Editing a minibinder against the twitching motility protein PilT

The target is PilT from Eubacteriales, possibly a single domain of it: MIHVIMGLKGSGKTKKLIDAINGAVAEAHGDVVCIEYGRKLTYDLSYKVRLVDSQEYGISGSEMLKGFLSGLHAGNFDITNVFIDNLYKTIGTDLAAAEDFVAWCAKFAADNKMEITITISEDPAKASDGMKQYL

The starting design is an 85-residue minibinder: NKEEEEKKKLEKLSKKIRAFLKEKASKEELNKFKKEVESVIESVGEDSRYYKKLLEINRIRQRLFYDRLSRKKRRKILKEFEEFQ

The target site comprises helical residues Thr42, Tyr43, Glu56 and Tyr57, strand residues Arg50, Leu51 and Asp53, and loop residues Arg39, Tyr47, Lys48 and Val49. It offers aromatic rings, charged side chains and accessible backbone. The binder lays its third helix, including residues 52 to 67, across this surface. Its second helix meets target Tyr47, and Lys73 in its fourth reaches target Glu56.

All structures and effects here are computed predictions for the interface, not measurements. Every edit is to the binder, and each trial is compared with the parent, the best design up to that point.

Trial 1, K52E/K73E, is predicted to impair binding. Binder residue 52 rests against target Tyr43 as either lysine or glutamate, but residue 73 loses its salt bridge to target Glu56 and finds no other steady partner. Reversing the charge near an acid is the likelier cost, though the edits are not tested separately.

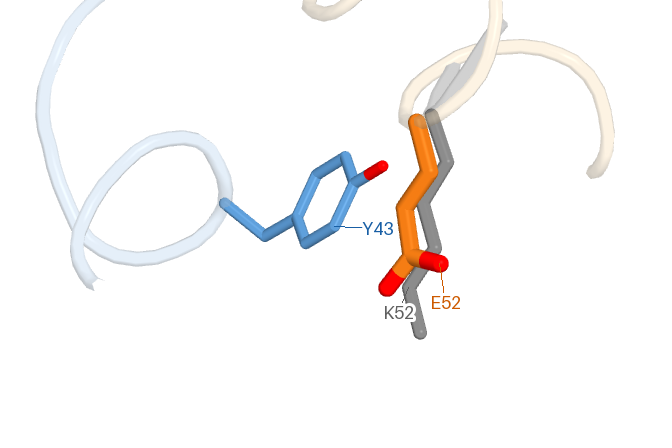
K52E beside target Tyr43, with the old side chain in gray, the new one in orange and target residues in blue. Each close-up shows one of several predicted models, with close polar atoms joined by dashes; the text goes by what most predictions agree on, which may be fewer bonds.

Trial 2, E56S/Y66I, is predicted to be severely damaging. In the parent, binder Glu56 hydrogen-bonds to and leans on target Tyr43, while binder Tyr66 lies against target Arg50. Serine has less reach and isoleucine lacks a flat ring, so both contacts may suffer. The variant cannot be placed reliably on the target, however, so its new contacts are unknown.

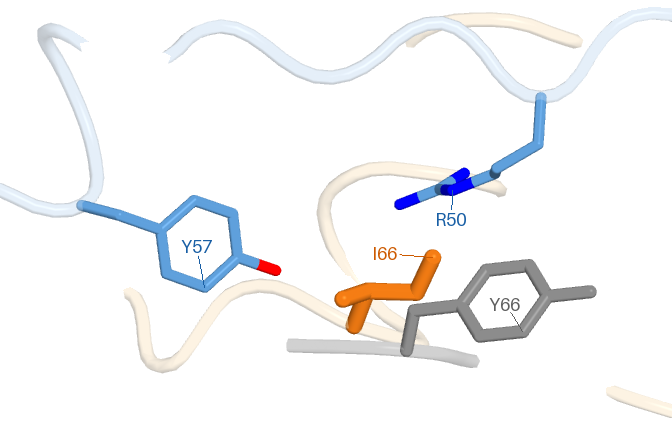
Y66I with target Arg50 and Tyr57.

In trial 3, N58F/Q62E is expected to give a weaker binder. The amides of binder Asn58 and Gln62 hydrogen-bond to the backbone of target Tyr47 and Val49, respectively. Phe58 merely packs against Tyr47, and Glu62 keeps no steady contact. Binder Asp67 gains a salt bridge to target Arg39, while binder Glu56 loses its bond to target Tyr43. Neither new side chain can donate a hydrogen bond, which may make both poor partners for this backbone.

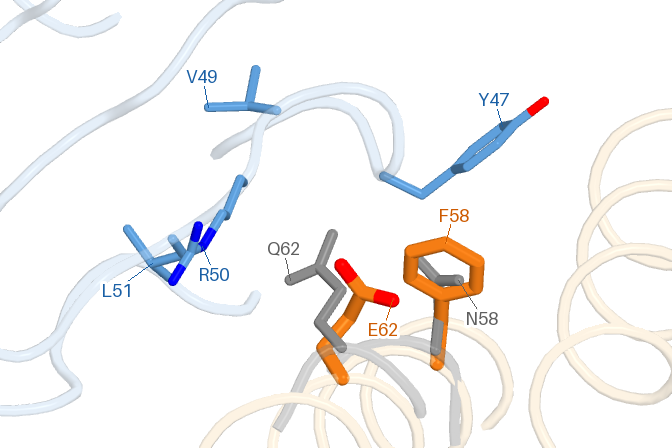
N58F and Q62E with target Tyr47, Val49, Arg50 and Leu51.

Trial 4, E42Q/R63L, is predicted to destabilize the complex. Binder Gln42 preserves the glutamate's hydrogen bond and packing with target Tyr47. Leu63, though, gives up the arginine's salt bridge to target Glu56 and its contact with target Arg39. Binder Arg59 now sits against the like-charged Arg39 and loses some backbone bonds, and binder Glu56 trades its bond to Tyr43 for a salt bridge to Arg39. The disruption appears to center on position 63.

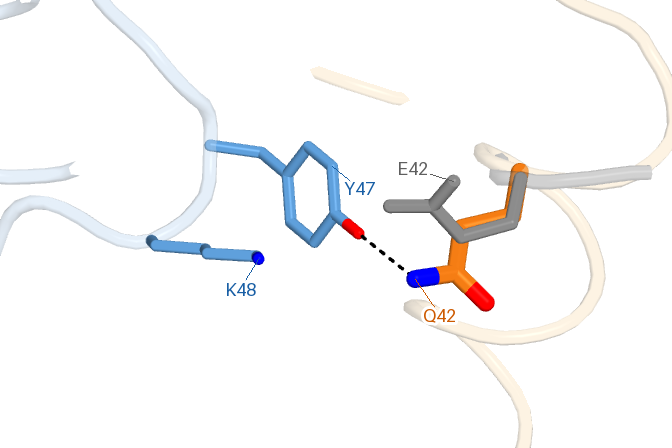
E42Q with target Tyr47 and Lys48.

For trial 5, L55F/N58Y, the predicted effect is strongly deleterious. Binder Phe55 keeps the leucine's contacts with target Tyr43 and Tyr47 and adds Thr42, while Tyr58 replaces a backbone hydrogen bond with packing on Tyr47. Binder Glu38 and Glu42 both lose hold of that tyrosine, although binder Asp67 again pairs with target Arg39. The added rings may crowd Tyr47 away from the second helix.

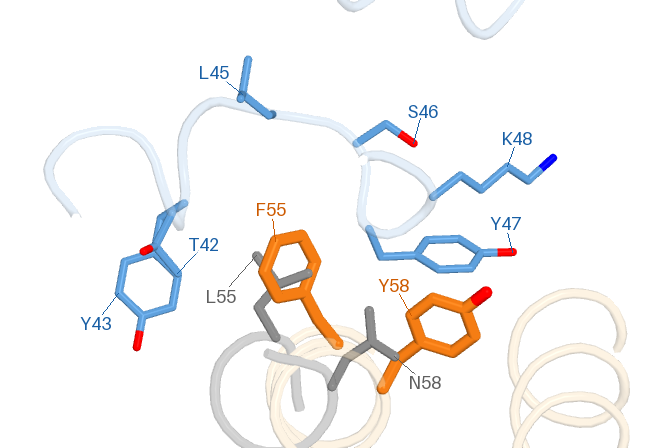
L55F and N58Y with target Thr42, Tyr43 and Tyr47 among the nearby residues.

Trial 6, E38D/E56D, is predicted to improve binding. Each acid becomes one carbon shorter and keeps its role: binder Asp38 packs against target Tyr47, and binder Asp56 still touches and hydrogen-bonds to target Tyr43. Binder Asp67 gains the salt bridge to target Arg39, here without the losses seen in trials 3 and 5. Shorter side chains may also give up less freedom on binding, but neither edit can be credited alone. Both are carried into the new parent.

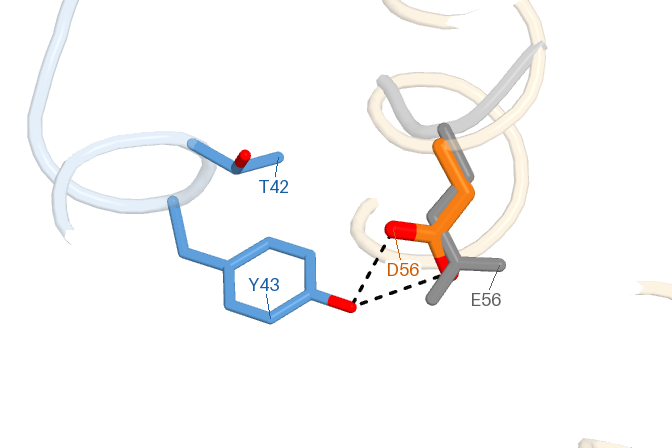
E56D with target Thr42 and Tyr43.

Trial 7, R59Q/R63E, is expected to yield a weaker binder. Binder Arg59 hydrogen-bonds to the backbone of target Thr42, Leu45, Ser46 and Val49 and packs against Thr42 and Leu51, whereas Gln59 only contacts target Arg39. Binder Glu63 pairs with Arg39 but faces target Glu56 with the same charge. Binder Asp67 loses its links to target Arg39 and Tyr57, while binder Arg68 picks up Tyr57 and the Glu56 backbone. Lost packing at 59 and repulsion at 63 could both contribute.

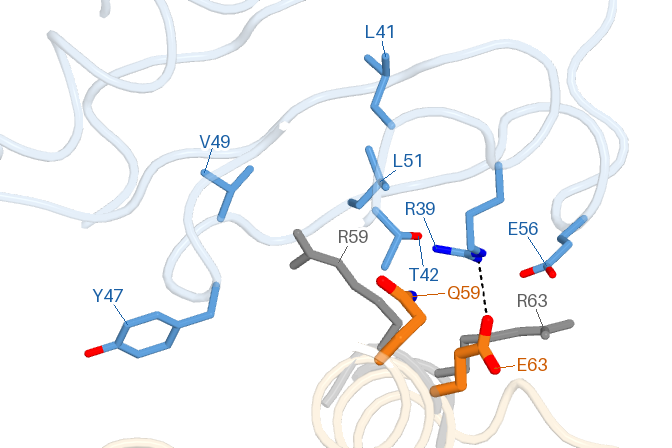
R59Q and R63E with target residues including Arg39, Thr42, Leu51 and Glu56.

In trial 8, E42W/D56Y is predicted to destabilize the complex markedly. Binder Trp42 loses the glutamate's steady contact with target Tyr47. Binder Tyr56 packs against target Tyr43 but lacks the aspartate's hydrogen bond, and new packing by binder Phe84 on the same ring does not compensate. The target's tyrosines seem better served here by compact acceptors for their hydroxyl groups than by more aromatic bulk.

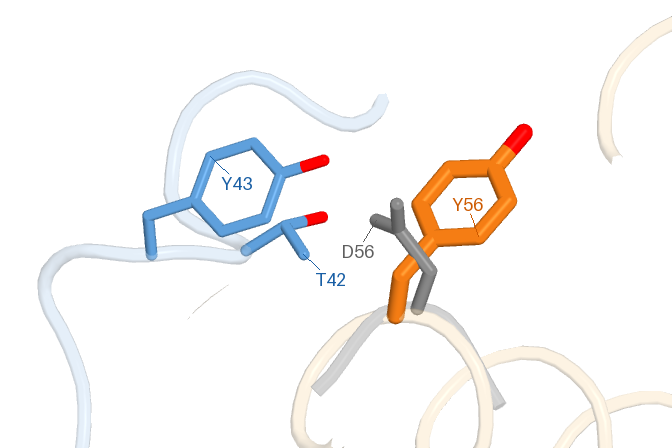
D56Y with target Thr42 and Tyr43.

Trial 9, K52V/R63S, is expected to be a much weaker binder. Binder Val52 still meets target Tyr43. Ser63 only grazes target Arg39 and no longer bridges to target Glu56. Any relief of repulsion between the arginines seems outweighed by the lost salt bridge and packing, although valine's poor helix propensity could add to the cost.

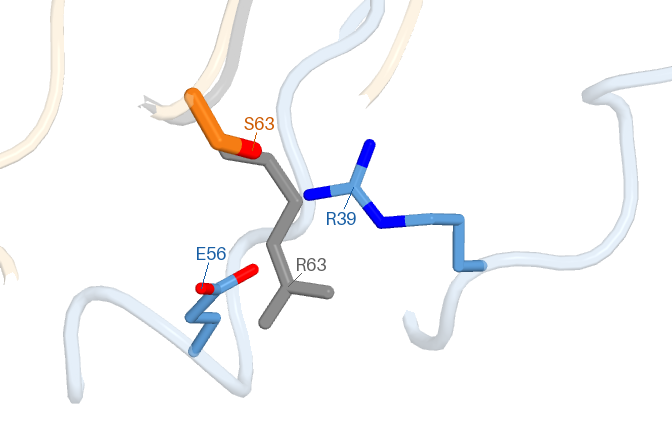
R63S with target Arg39 and Glu56.

Trial 10, R59Y/F84N, is predicted to be beneficial. Binder Tyr59 gives up the arginine's backbone hydrogen bonds and packs against target Arg39 and Leu51. Arg39 now pairs with binder Asp56 instead of Asp67, and binder Arg63 leaves its like-charged neighbor to pack against target Glu56. A neutral ring may suit this spot by covering the leucine and lying along the arginine while easing the crowding of positive charge, so the backbone bonds lost in trial 7 appear replaceable. Residue 84 has no steady target contact before or after, but its share is not isolated. Both edits join the parent.

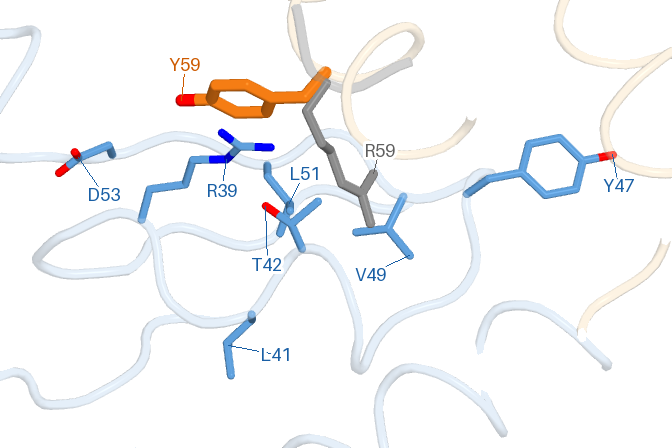
R59Y with target residues including Arg39, Thr42, Leu51 and Asp53.

Trial 11, E11N/L55M, is predicted to be neutral. Binder residue 11, in the first helix, has no steady target contact in either form. Met55 packs against target Thr42, Tyr43 and Tyr47, just as Leu55 does in this parent, suggesting that a flexible hydrophobic chain of similar size fits equally well. The parent is unchanged.

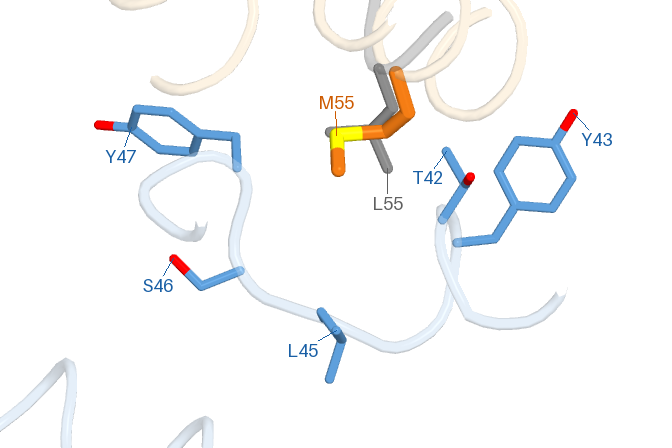
L55M with target residues including Thr42, Tyr43 and Tyr47.

In trial 12, N1S/L55M is predicted to be tolerated, with no clear gain. The binder's first residue makes no lasting contact with the target, and Met55 again reproduces the leucine's packing. Seeing this with a different companion edit supports methionine as an equivalent, but neither edit is kept.

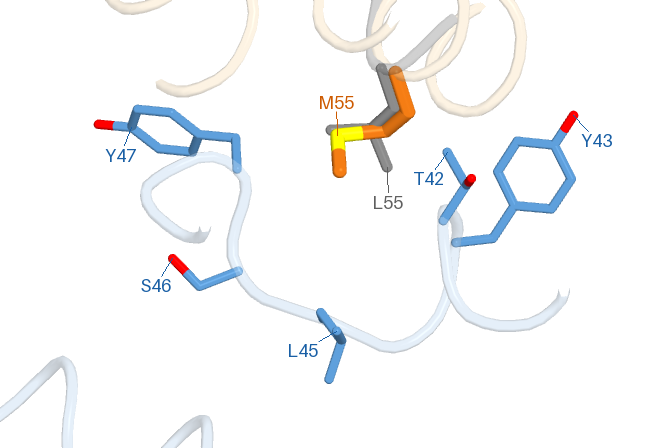
L55M amid target Thr42, Tyr43, Leu45, Ser46 and Tyr47.

Trial 13, E42V/Q62E, is predicted to impair binding sharply. Binder Val42 cannot hydrogen-bond to target Tyr47 and scarcely reaches it. Binder Gln62, which in this parent bonds to the backbone of target Val49 and Leu51, becomes a glutamate that only brushes that stretch. An amide can both donate to and accept from backbone groups, whereas a carboxylate can only accept. The loss probably reflects both positions.

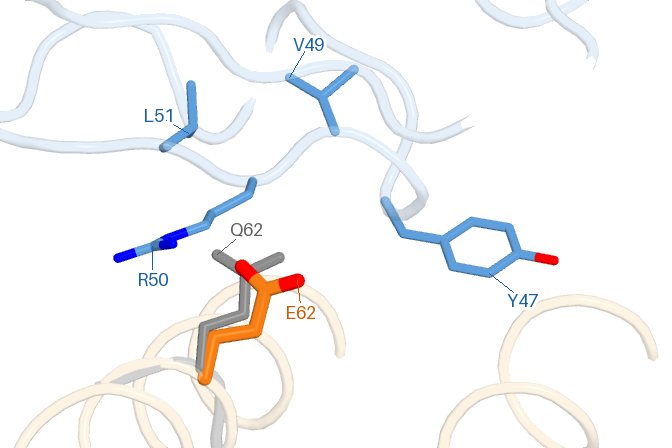
Q62E with target Tyr47, Val49, Arg50 and Leu51.

Trial 14, Q62E/Y66M, is expected to give a far weaker binder. This time binder Glu62 forms a salt bridge with target Arg50, but the glutamine's backbone bonds are again gone. Binder Met66 exchanges the tyrosine's packing on Arg50 for glancing contacts with target Arg50, Tyr57 and Leu72. An exposed ion pair seems a poor substitute for backbone bonds and a ring lying against the arginine.

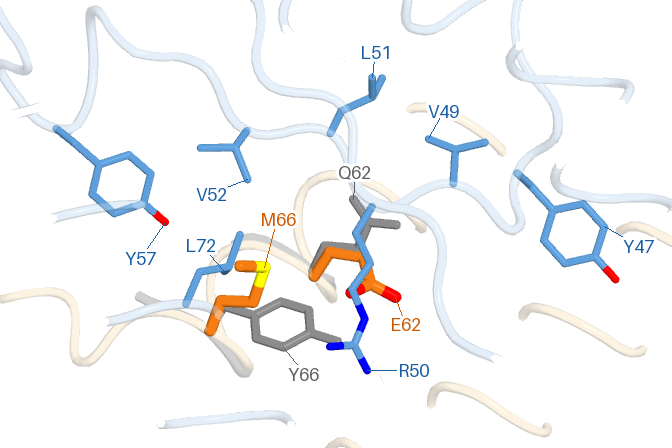
Q62E and Y66M with target residues including Val49, Arg50, Leu51 and Tyr57.

The predicted effect of trial 15, E5K/D38S, is neutral. Binder residue 5 reverses charge without any steady target contact, and Ser38 packs against target Tyr47 as the aspartate does. Position 38 therefore appears not to need a negative charge. The edits are not carried forward.

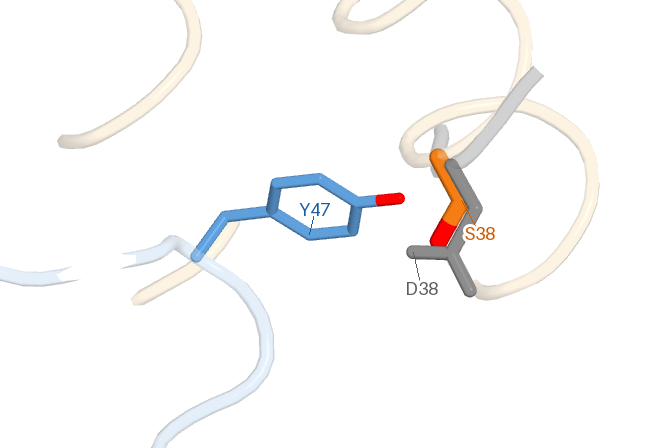
D38S beside target Tyr47.

Trial 16, Y59D/Q62W, is predicted to be deleterious. Binder Asp59 forms a salt bridge with target Arg39 and touches Thr42, but leaves Leu51 uncovered. Binder Trp62 bonds to the backbone of target Tyr47 and Val49 and packs on Val49 and Arg50, losing the bond to Leu51. Binder Asp56 loses Arg39, binder Arg63 moves back beside that arginine, and binder Asp67 gains a bridge to Arg50. The new contacts apparently do not make up for the lost hold on Leu51 and the renewed repulsion.

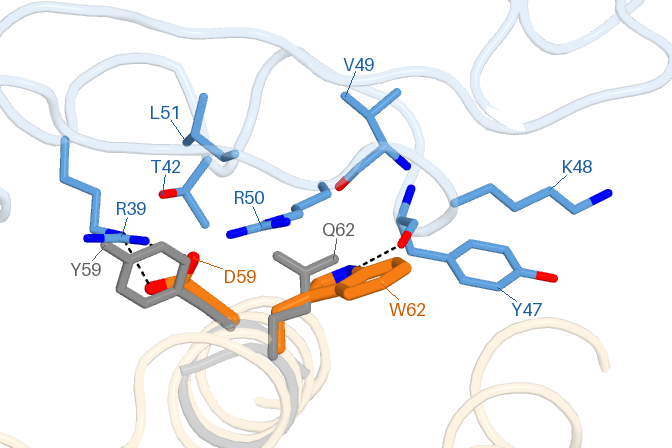
Y59D and Q62W with target residues including Arg39, Val49, Arg50 and Leu51.

In trial 17, D38K/Q62N is predicted to be highly damaging. Binder Lys38 retains packing against target Tyr47. Asn62 keeps the amide but is one carbon shorter, and makes only faint contact with target Val49, with no backbone bonds. Reach thus seems to matter at 62 as well as chemistry, although a cost from the new charge at 38 cannot be excluded.

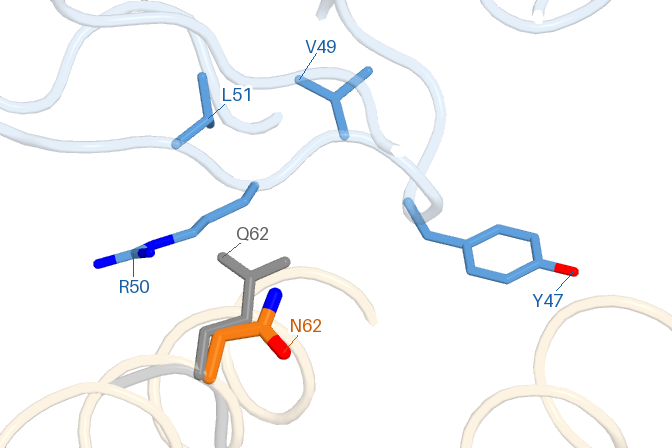
Q62N with target Tyr47, Val49, Arg50 and Leu51.

Trial 18, L10A/K22R, is predicted to leave binding about the same. Both positions lie in the binder's first helix and make no steady target contact before or after, which fits the lack of effect. The parent stays.

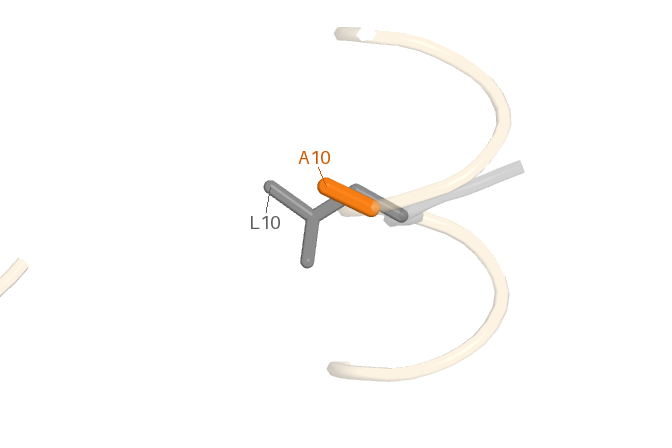
L10A, with no target residue near enough to draw.

Trial 19, E46K/K53M, is predicted to be neutral. Binder residue 46 sits in a loop and residue 53 in the third helix, and neither engages the target in either form. Even on the main binding helix, a side chain without a target partner seems free to vary. Neither edit is kept.

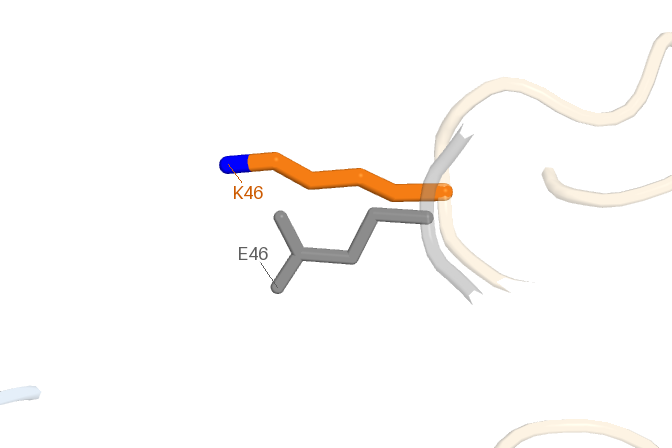
E46K, with no target residue within drawing range.

The best design overall comes from trial 10 and carries E38D/E56D/R59Y/F84N. Its interface is predicted with confidence, and it is expected to be a much stronger binder than the starting design.

Its sequence is: NKEEEEKKKLEKLSKKIRAFLKEKASKEELNKFKKEVDSVIESVGEDSRYYKKLLDINYIRQRLFYDRLSRKKRRKILKEFEENQ

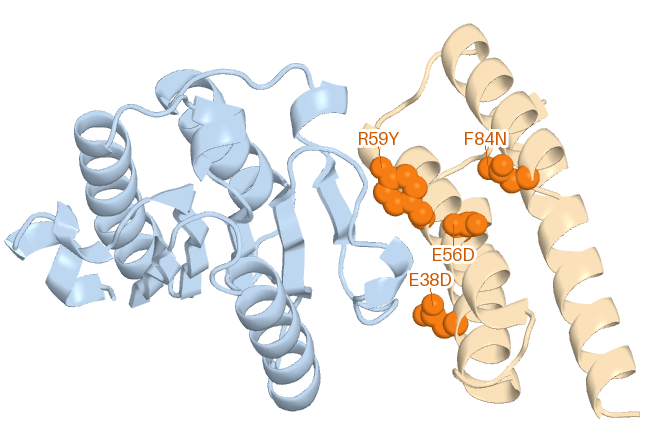
The whole final complex, with the target in pale blue, the binder in pale orange and side chains that differ from the start as orange spheres.

The predictions favor a binder that meets each part of this site with a matching side chain, though paired edits make single-position preferences inferences. Around target Tyr43 and Tyr47, they favor leucine or methionine at binder position 55, packing from Ile41 and Lys52, and hydrogen-bond acceptors at 42 and 56, with glutamate and aspartate in the best design. Position 38 accepts aspartate or serine. Along the target backbone from Tyr47 to Leu51, they favor Asn58 and especially Gln62, an amide long enough to reach it. They favor tyrosines at 59, against target Arg39 and Leu51, and at 66, against target Arg50. Arg63 and Lys73 supply positive charge for target Glu56, while Asp67 bonds to target Tyr57.

The predictions argue against crowding the target's tyrosines with rings at binder positions 42, 55, 56 or 58, replacing Gln62, removing the positive charges facing target Glu56, or trading backbone bonds and ring packing for an extra salt bridge. Edits confined to positions without target contacts are predicted to offer little.